Substitutions in a minibinder against a YdhG-like protein

The target is a bacterial YdhG-like domain-containing protein, and the sequence used here may be just one domain of it.

Target sequence: MDQKVKNLLDDWQKSNPALYEIANSVRTKIGQLADMASEEVKYGGILFAAPEPFCGIFVYKQHVTVEFAHGAEMADPHGLLEGKGKGRRHLKLHTLEDVENKHLTDYLRLAQQAAE

The binder is a helical miniprotein of 83 residues.

Starting design: MLNLFAGLSKLEAKFAKQALKKIFPGKGVKENVEEVKVSPKMKEKFKKFLELFVGFLDDESSVKHKIYDFIKENREELEKEIQ

Backbone model:
């Protein structure tokens, strides 16, 4: 594990354990989907590439945001993607249950396919 | 040198000024400052960052955090450029 990634995860766990649990669940699902994905800390979040950047995890005050690098190109089968413009979209997770209830695995698969 | 705030929305400029004041308290950046001069390279880097990582966002808290983290990550370069 990259030391910057470890440090960021430790900071999230200290500052907001509940949101850390959400972020860690998301990170685990990304690893299951794309086990060779690289991780990079940038702008306060973790960016994932396999080999091209396809998503990122950011922890904010009240929620975890999963950003999709090519989100505008993704299908949105559940109508849950937020954002505008030609590039990124995101999914906001307020509870651990949102990981399943907002269909994160579907969007992660679509995000990886859009980056190919 | 170029003005870091040129072309920013009111919200983006507000949060950039707040971040600069917090990260560089000895540089005298005030909330009502109209201009902070940076290199063309830094201005382009900030412009691309705003387009790619900020422009799609729909909430002020996320915009604020992202801009703060950009300035924090570029602290050393910015410190040399800000007059």
């Amino acid at each position: 594990m990259d030391q910057k990634v470890k440090n960021l995860l430790d900071d999230w766990q200290k500052s907001n354990p509940a949101l850390y649990e959400i972020a860690n669940s998301v990170r685990t699902k990304i690893g299951q989907l794309a086990d060779m994905a690289s991780e990079e800390v940038k702008y306060g979040g973790i960016l994932f590439a396999a080999p091209e950047p396809f998503c990122g995890i950011f922890v904010y005050k009240q929620h975890v945001t999963v950003e999709f690098a090519h989100g505008a190109e993704m299908a949105d089968p559940h109508g849950l993607l937020e954002g505008k413009g030609k590039g990124r979209r995101h999914l906001k997770l307020h509870t651990l249950e949102d990981v399943e209830n907002k269909h994160l695995t579907d969007y992660l698969r679509l995000a990886q396919q859009a980056a190919e | 040198m170029l003005n870091l705030f040129a072309g920013l929305s009111k919200l983006e400029a507000k949060f950039a000024k707040q971040a600069l004041k917090k990260i560089f308290p000895g540089k005298g950046v005030k909330e009502n400052v109209e201009e902070v001069k940076v290199s063309p390279k830094m201005k382009e880097k900030f412009k691309k960052f705003l387009e790619l990582f900020v422009g799609f966002l729909d909430d002020e808290s996320s915009v604020k955090h992202k801009i703060y983290d950009f300035i924090k990550e570029n602290r050393e370069e910015l410190e040399k450029e800000i007059q």

The site spans the target's strands and adjoining loops. It includes the aromatic and nonpolar residues Y43, L47, F58 and Y60, the histidines H63 and H90, the acids E67 and E82, and several basic residues, among them K42, R88 and K92. All structures and binding changes described here are computed predictions, and none has been checked by measurement. Each step makes substitutions in the binder and compares the variant with the best design so far.

What does F56D do? The binder's F56 sits in a loop, rests against target E67, R88, R89 and H90, and shares a backbone hydrogen bond with target K84.

Result: The substitution is predicted to impair binding and is dropped. The variant cannot be placed reliably on the target, so loss of the ring's packing is only a possible explanation.

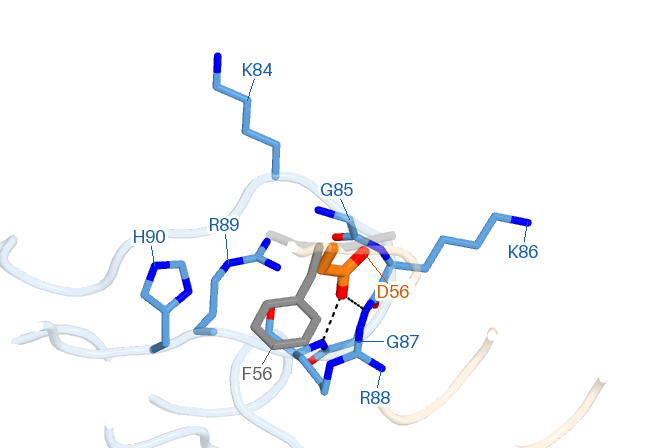
F56D beside target K84, R88, R89 and H90, with the old side chain gray, the new one orange and target residues blue. In every panel, a dashed line is a polar contact in that particular model; a bond that most other predictions lack is treated as absent in the text.

How does L52E fare? L52, in the binder's second helix, meets the target through a hydrogen bond from its backbone to R88.

Result: Predicted affinity increases, and L52E is carried forward. E52 keeps the backbone bond and also lies against target R88, forming a salt bridge. An acid probably makes better use of this positive neighbor than leucine can.

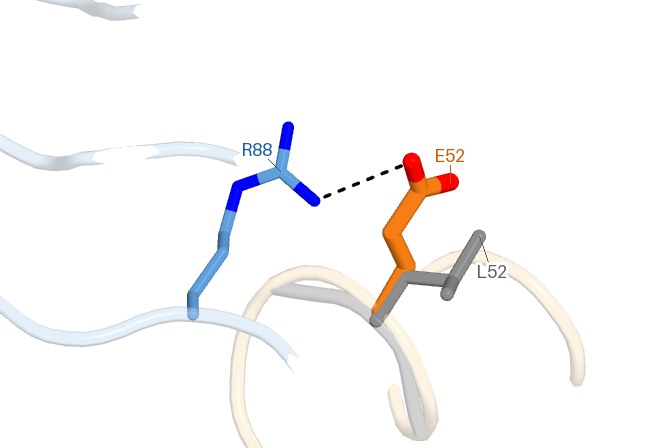
L52E beside target R88.

What follows from S62E+D69N, both in the third helix? S62 only grazes target Y60 and H63, while D69 lies against target Y43 and G44.

Result: The pair ranks far higher, and both substitutions are kept. E62 contacts target Y60, hydrogen bonds to H63 and forms a salt bridge with K92. N69 touches the same residues as D69, and binder F56 loses its backbone bond to target K84. The new contacts suggest a role for E62, but this step cannot divide the credit.

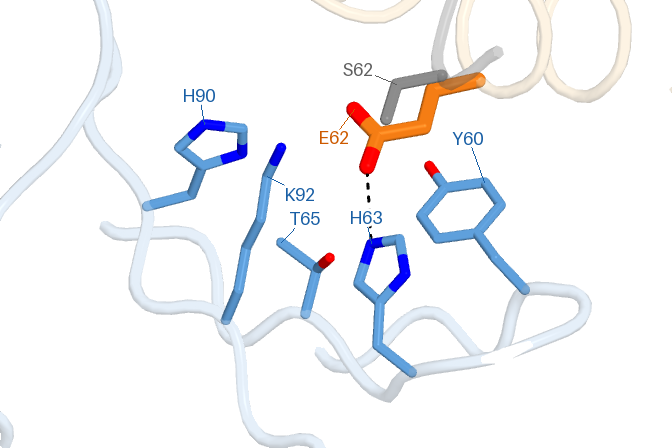
S62E with target Y60, H63 and K92.

What is the effect of E62D+K66L? E62 engages target Y60, H63 and K92. A helical turn away, K66 touches target F58 and forms a salt bridge with E67.

Result: This variant is predicted to bind more weakly, so neither substitution stays. D62 still reaches target Y60 and H63 but not K92, and L66 touches target F58 and Y60 but cannot pair with E67. The bridge from binder E52 to target R88 also disappears. Lost charge pairing is a plausible cause, though this step alone cannot say which substitution is responsible.

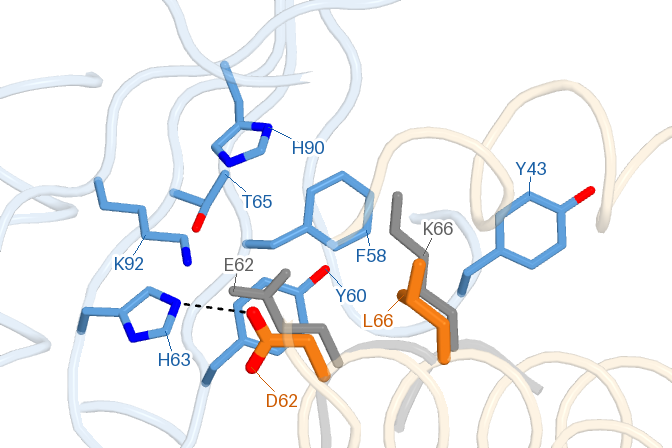
E62D+K66L among target F58, Y60, H63 and K92.

What happens with E73R? In the third helix, E73 lies against target K42 and Y43 and hydrogen bonds to the backbone of Y43 and G44.

Result: Predicted affinity decreases sharply, and E73 stays. No dependable model of the complex emerges. Arginine presumably cannot replace an acid as a hydrogen bond acceptor, and it would bring positive charge near target K42.

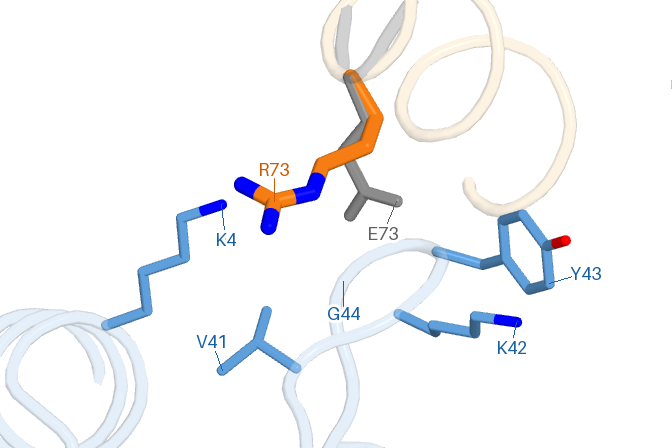
E73R laid onto the earlier design's pose, near target K42, Y43 and G44.

How does E62F compare? It puts an aromatic ring in place of the glutamate that touches target Y60 and bonds to H63 and K92.

Result: It ranks far lower and is set aside. F62 contacts target Y60, H63, T65 and K92, but the hydrogen bond and salt bridge are gone, as is a bridge from binder D58 to target K92. Packing alone seems a poor substitute for polar partners here.

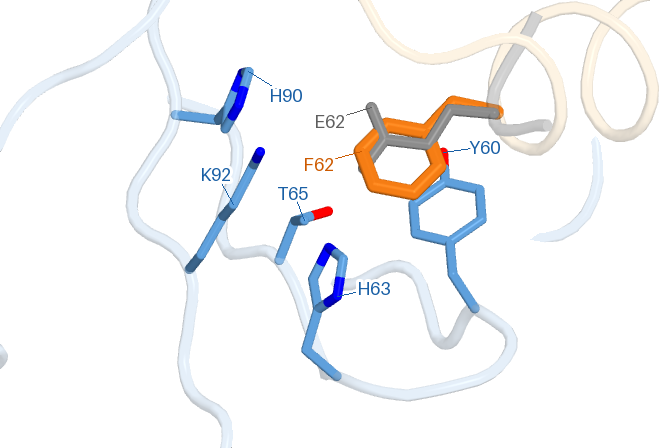
E62F with target Y60, H63, T65 and K92.

What does F56E change? In the best design so far, the loop's phenylalanine rests on target E67, R88, R89 and H90.

Result: Predicted binding is about the same, and F56 is retained. E56 touches target G83, K84 and R88 and hydrogen bonds to H90, while binder E62 gains a hydrogen bond to target T65. These gains may offset losing the ring and placing an acid near target E67.

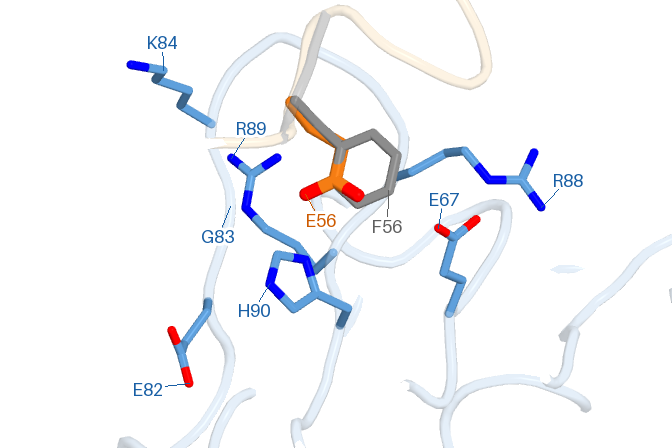
F56E with target E67, G83, K84, R88 and H90.

And F53E? From the second helix, F53 presses against target Y43, L47 and R88.

Result: The substitution is predicted to destabilize the complex greatly and is discarded. E53 still touches target Y43 and forms a salt bridge with R88, but it loses L47 and sits near the like charge of E67. Binder E52 also gives up its own bridge to target R88. This partly nonpolar patch appears to need a hydrophobic side chain.

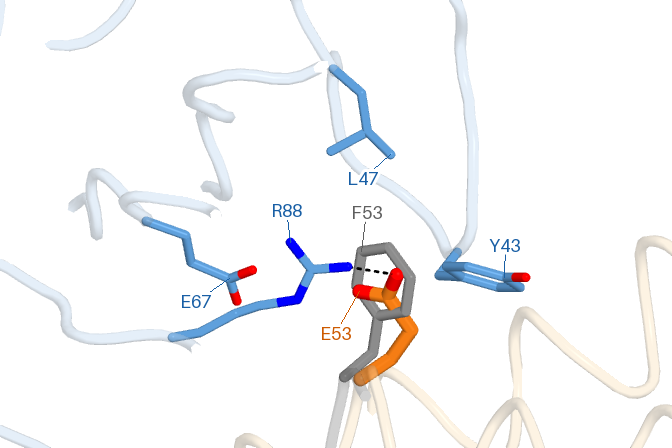
F53E among target Y43, L47, E67 and R88.

What does E62D do on its own? It shortens, by one carbon, the acid that contacts target Y60, H63 and K92.

Result: The ranking is essentially unchanged, and E62 remains. D62 keeps its contact with target Y60 and its hydrogen bond to H63, but loses the K92 bridge. The bridge from binder E52 to target R88 goes too, so neither seems essential. Since E62D+K66L starts from this same design, its setback points to K66L.

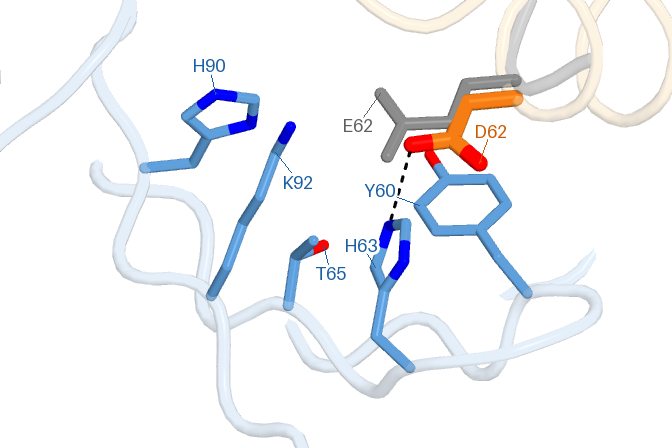
E62D with target Y60, H63 and K92.

How does N69H fare? N69, in the third helix, lies against the target loop at Y43 and G44.

Result: The variant is predicted to bind more tightly and becomes the best design so far. H69 touches the same residues, and binder F56 regains its backbone bond to target K84. The flat ring may fit the loop better, but the local contacts do not explain the gain.

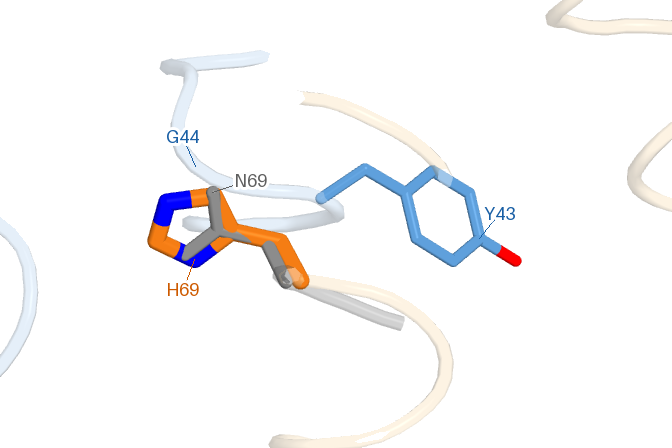
N69H beside target Y43 and G44.

What comes of F49P? F49 belongs to the second helix and leans on target Y43.

Result: It is predicted to impair binding severely, so F49 stays. The variant's position on the target is uncertain. Proline removes the aromatic ring and lacks the backbone hydrogen that a helix uses for bonding, so it may disturb both the contact and the fold.

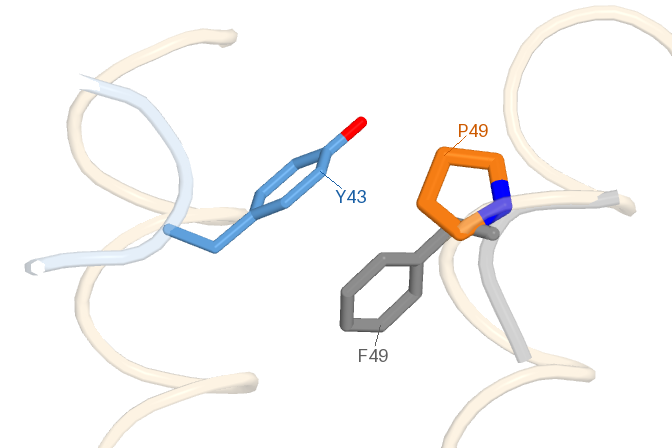
F49P laid onto the earlier design's pose, next to target Y43.

What does F56D do in a design that now carries L52E+S62E+D69H? F56 again contacts target E67, R88, R89 and H90, with a backbone bond to K84.

Result: The variant ranks lower and is not kept. D56 touches target R88 and hydrogen bonds to H90, but lies near the negative E67 and loses the K84 bond. Glutamate tolerates the same acidic neighbor in an earlier design, so the shorter aspartate may simply recover too little packing.

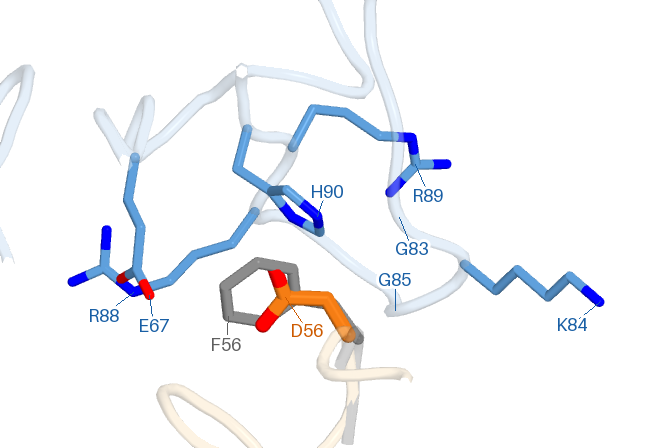
F56D with target E67, K84, R88 and H90.

What about F56Y? It adds a hydroxyl to the ring that sits against target E67, R88, R89 and H90.

Result: Predicted affinity decreases, leaving F56 in place. Y56 keeps the backbone bond to target K84 and most of the packing, and adds hydrogen bonds to E67 and H90. The contacts give no clear reason for the decline, although the new bonds may not repay the cost of stripping water from the hydroxyl.

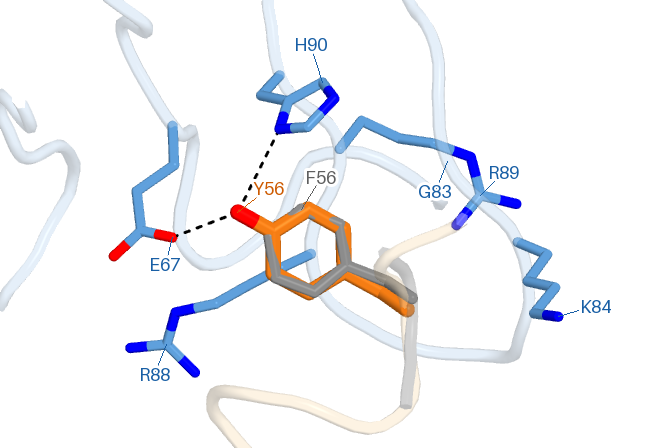
F56Y with target E67, K84, R88, R89 and H90.

How does E62R compare? E62 lies against target Y60 and H63, hydrogen bonds to H63 and pairs with K92.

Result: This variant is predicted to bind far more weakly and is dropped. R62 still touches target Y60 and bonds to H63, but puts positive charge beside K92. Binder D58 loses its bridge to that lysine and is no longer close to target E82. Because aspartate forgoes the K92 bridge at no evident cost, repulsion, added bulk or the change at D58 is the likelier cause.

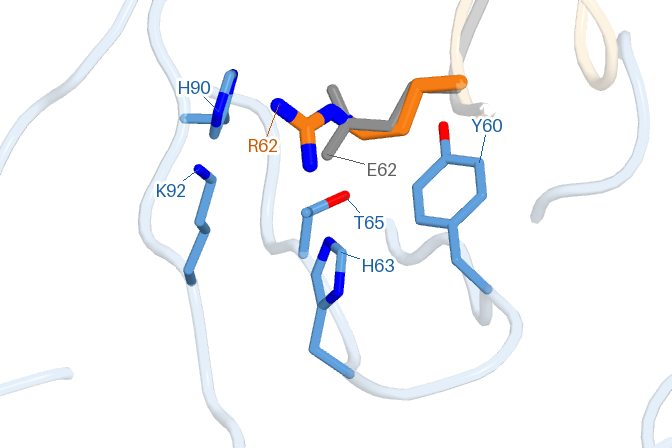
E62R with target Y60, H63 and K92.

What happens with F49W+F53A? Both phenylalanines of the second helix contact target Y43, and F53 also reaches target L47 and R88.

Result: The pair ranks far lower, and both phenylalanines stay. W49 still rests on target Y43, but A53 makes only faint contact with R88, and binder F56 loses its backbone bond to target K84. Space left empty at position 53 is a likely cause, consistent with F53E, but the effect of F49W is not isolated.

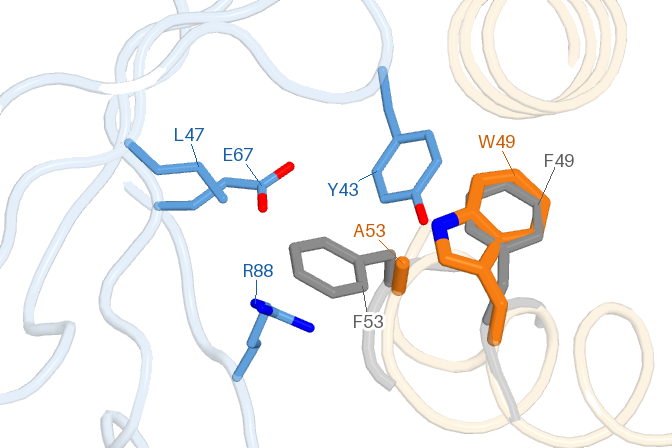
F49W+F53A among target Y43, L47, E67 and R88.

What does S61E do? S61, in the third helix, has no consistent contact with the target.

Result: The substitution is predicted to improve binding and is kept. Binder E61 lies against target Y60 and K61 and hydrogen bonds to that lysine's backbone. The longer side chain probably extends the interface enough to outweigh a new approach between two positive residues, binder K66 and target R88.

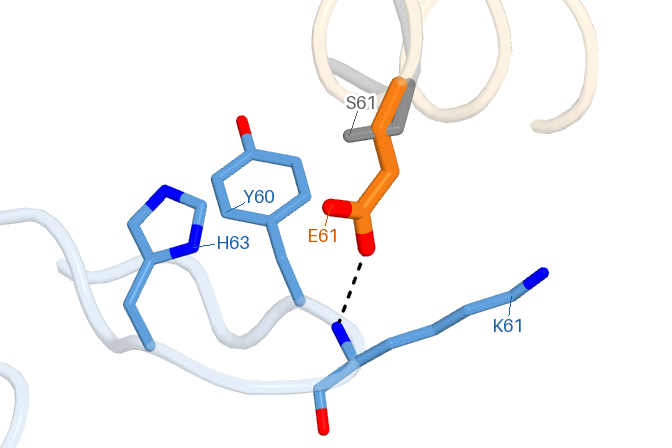
S61E beside target Y60, K61 and H63.

The best design overall carries L52E+S61E+S62E+D69H, with position 69 reached by way of asparagine. It ranks far higher than the start, and its interface is predicted with confidence.

Final design: MLNLFAGLSKLEAKFAKQALKKIFPGKGVKENVEEVKVSPKMKEKFKKFLEEFVGFLDDEEEVKHKIYHFIKENREELEKEIQ

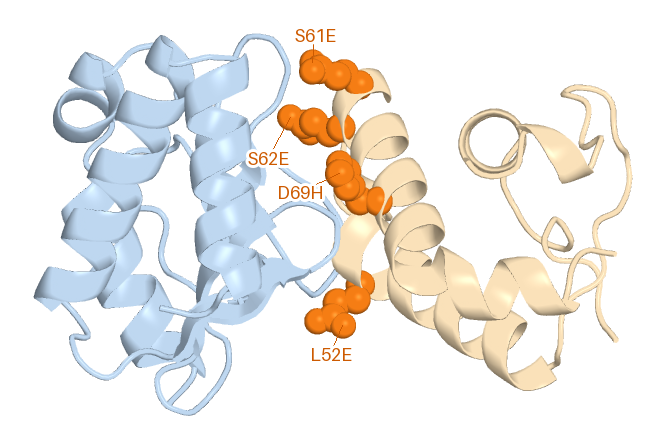
The whole final complex, with the target pale blue, the binder pale orange and the side chains that differ from the start as orange spheres.

What does this target want from a binder? The predictions favor an aromatic cluster around target Y43, supplied by binder F49, F53 and the untested F70, with F53 also covering target L47. In the binder's loop, phenylalanine suits position 56, where glutamate does about as well and aspartate or tyrosine ranks lower.

Around that cluster, the predictions favor acids: glutamate at 52 beside target R88, at 61 against target Y60 and K61, and at 73 against the backbone of target Y43 and G44. Either acid serves at 62, near target H63 and K92. They also favor lysine at 66, opposite target E67, and histidine over asparagine at 69.

The largest predicted losses mark what to avoid: proline at 49, an acid or probably a very small side chain at 53, phenylalanine or arginine at 62, and arginine at 73.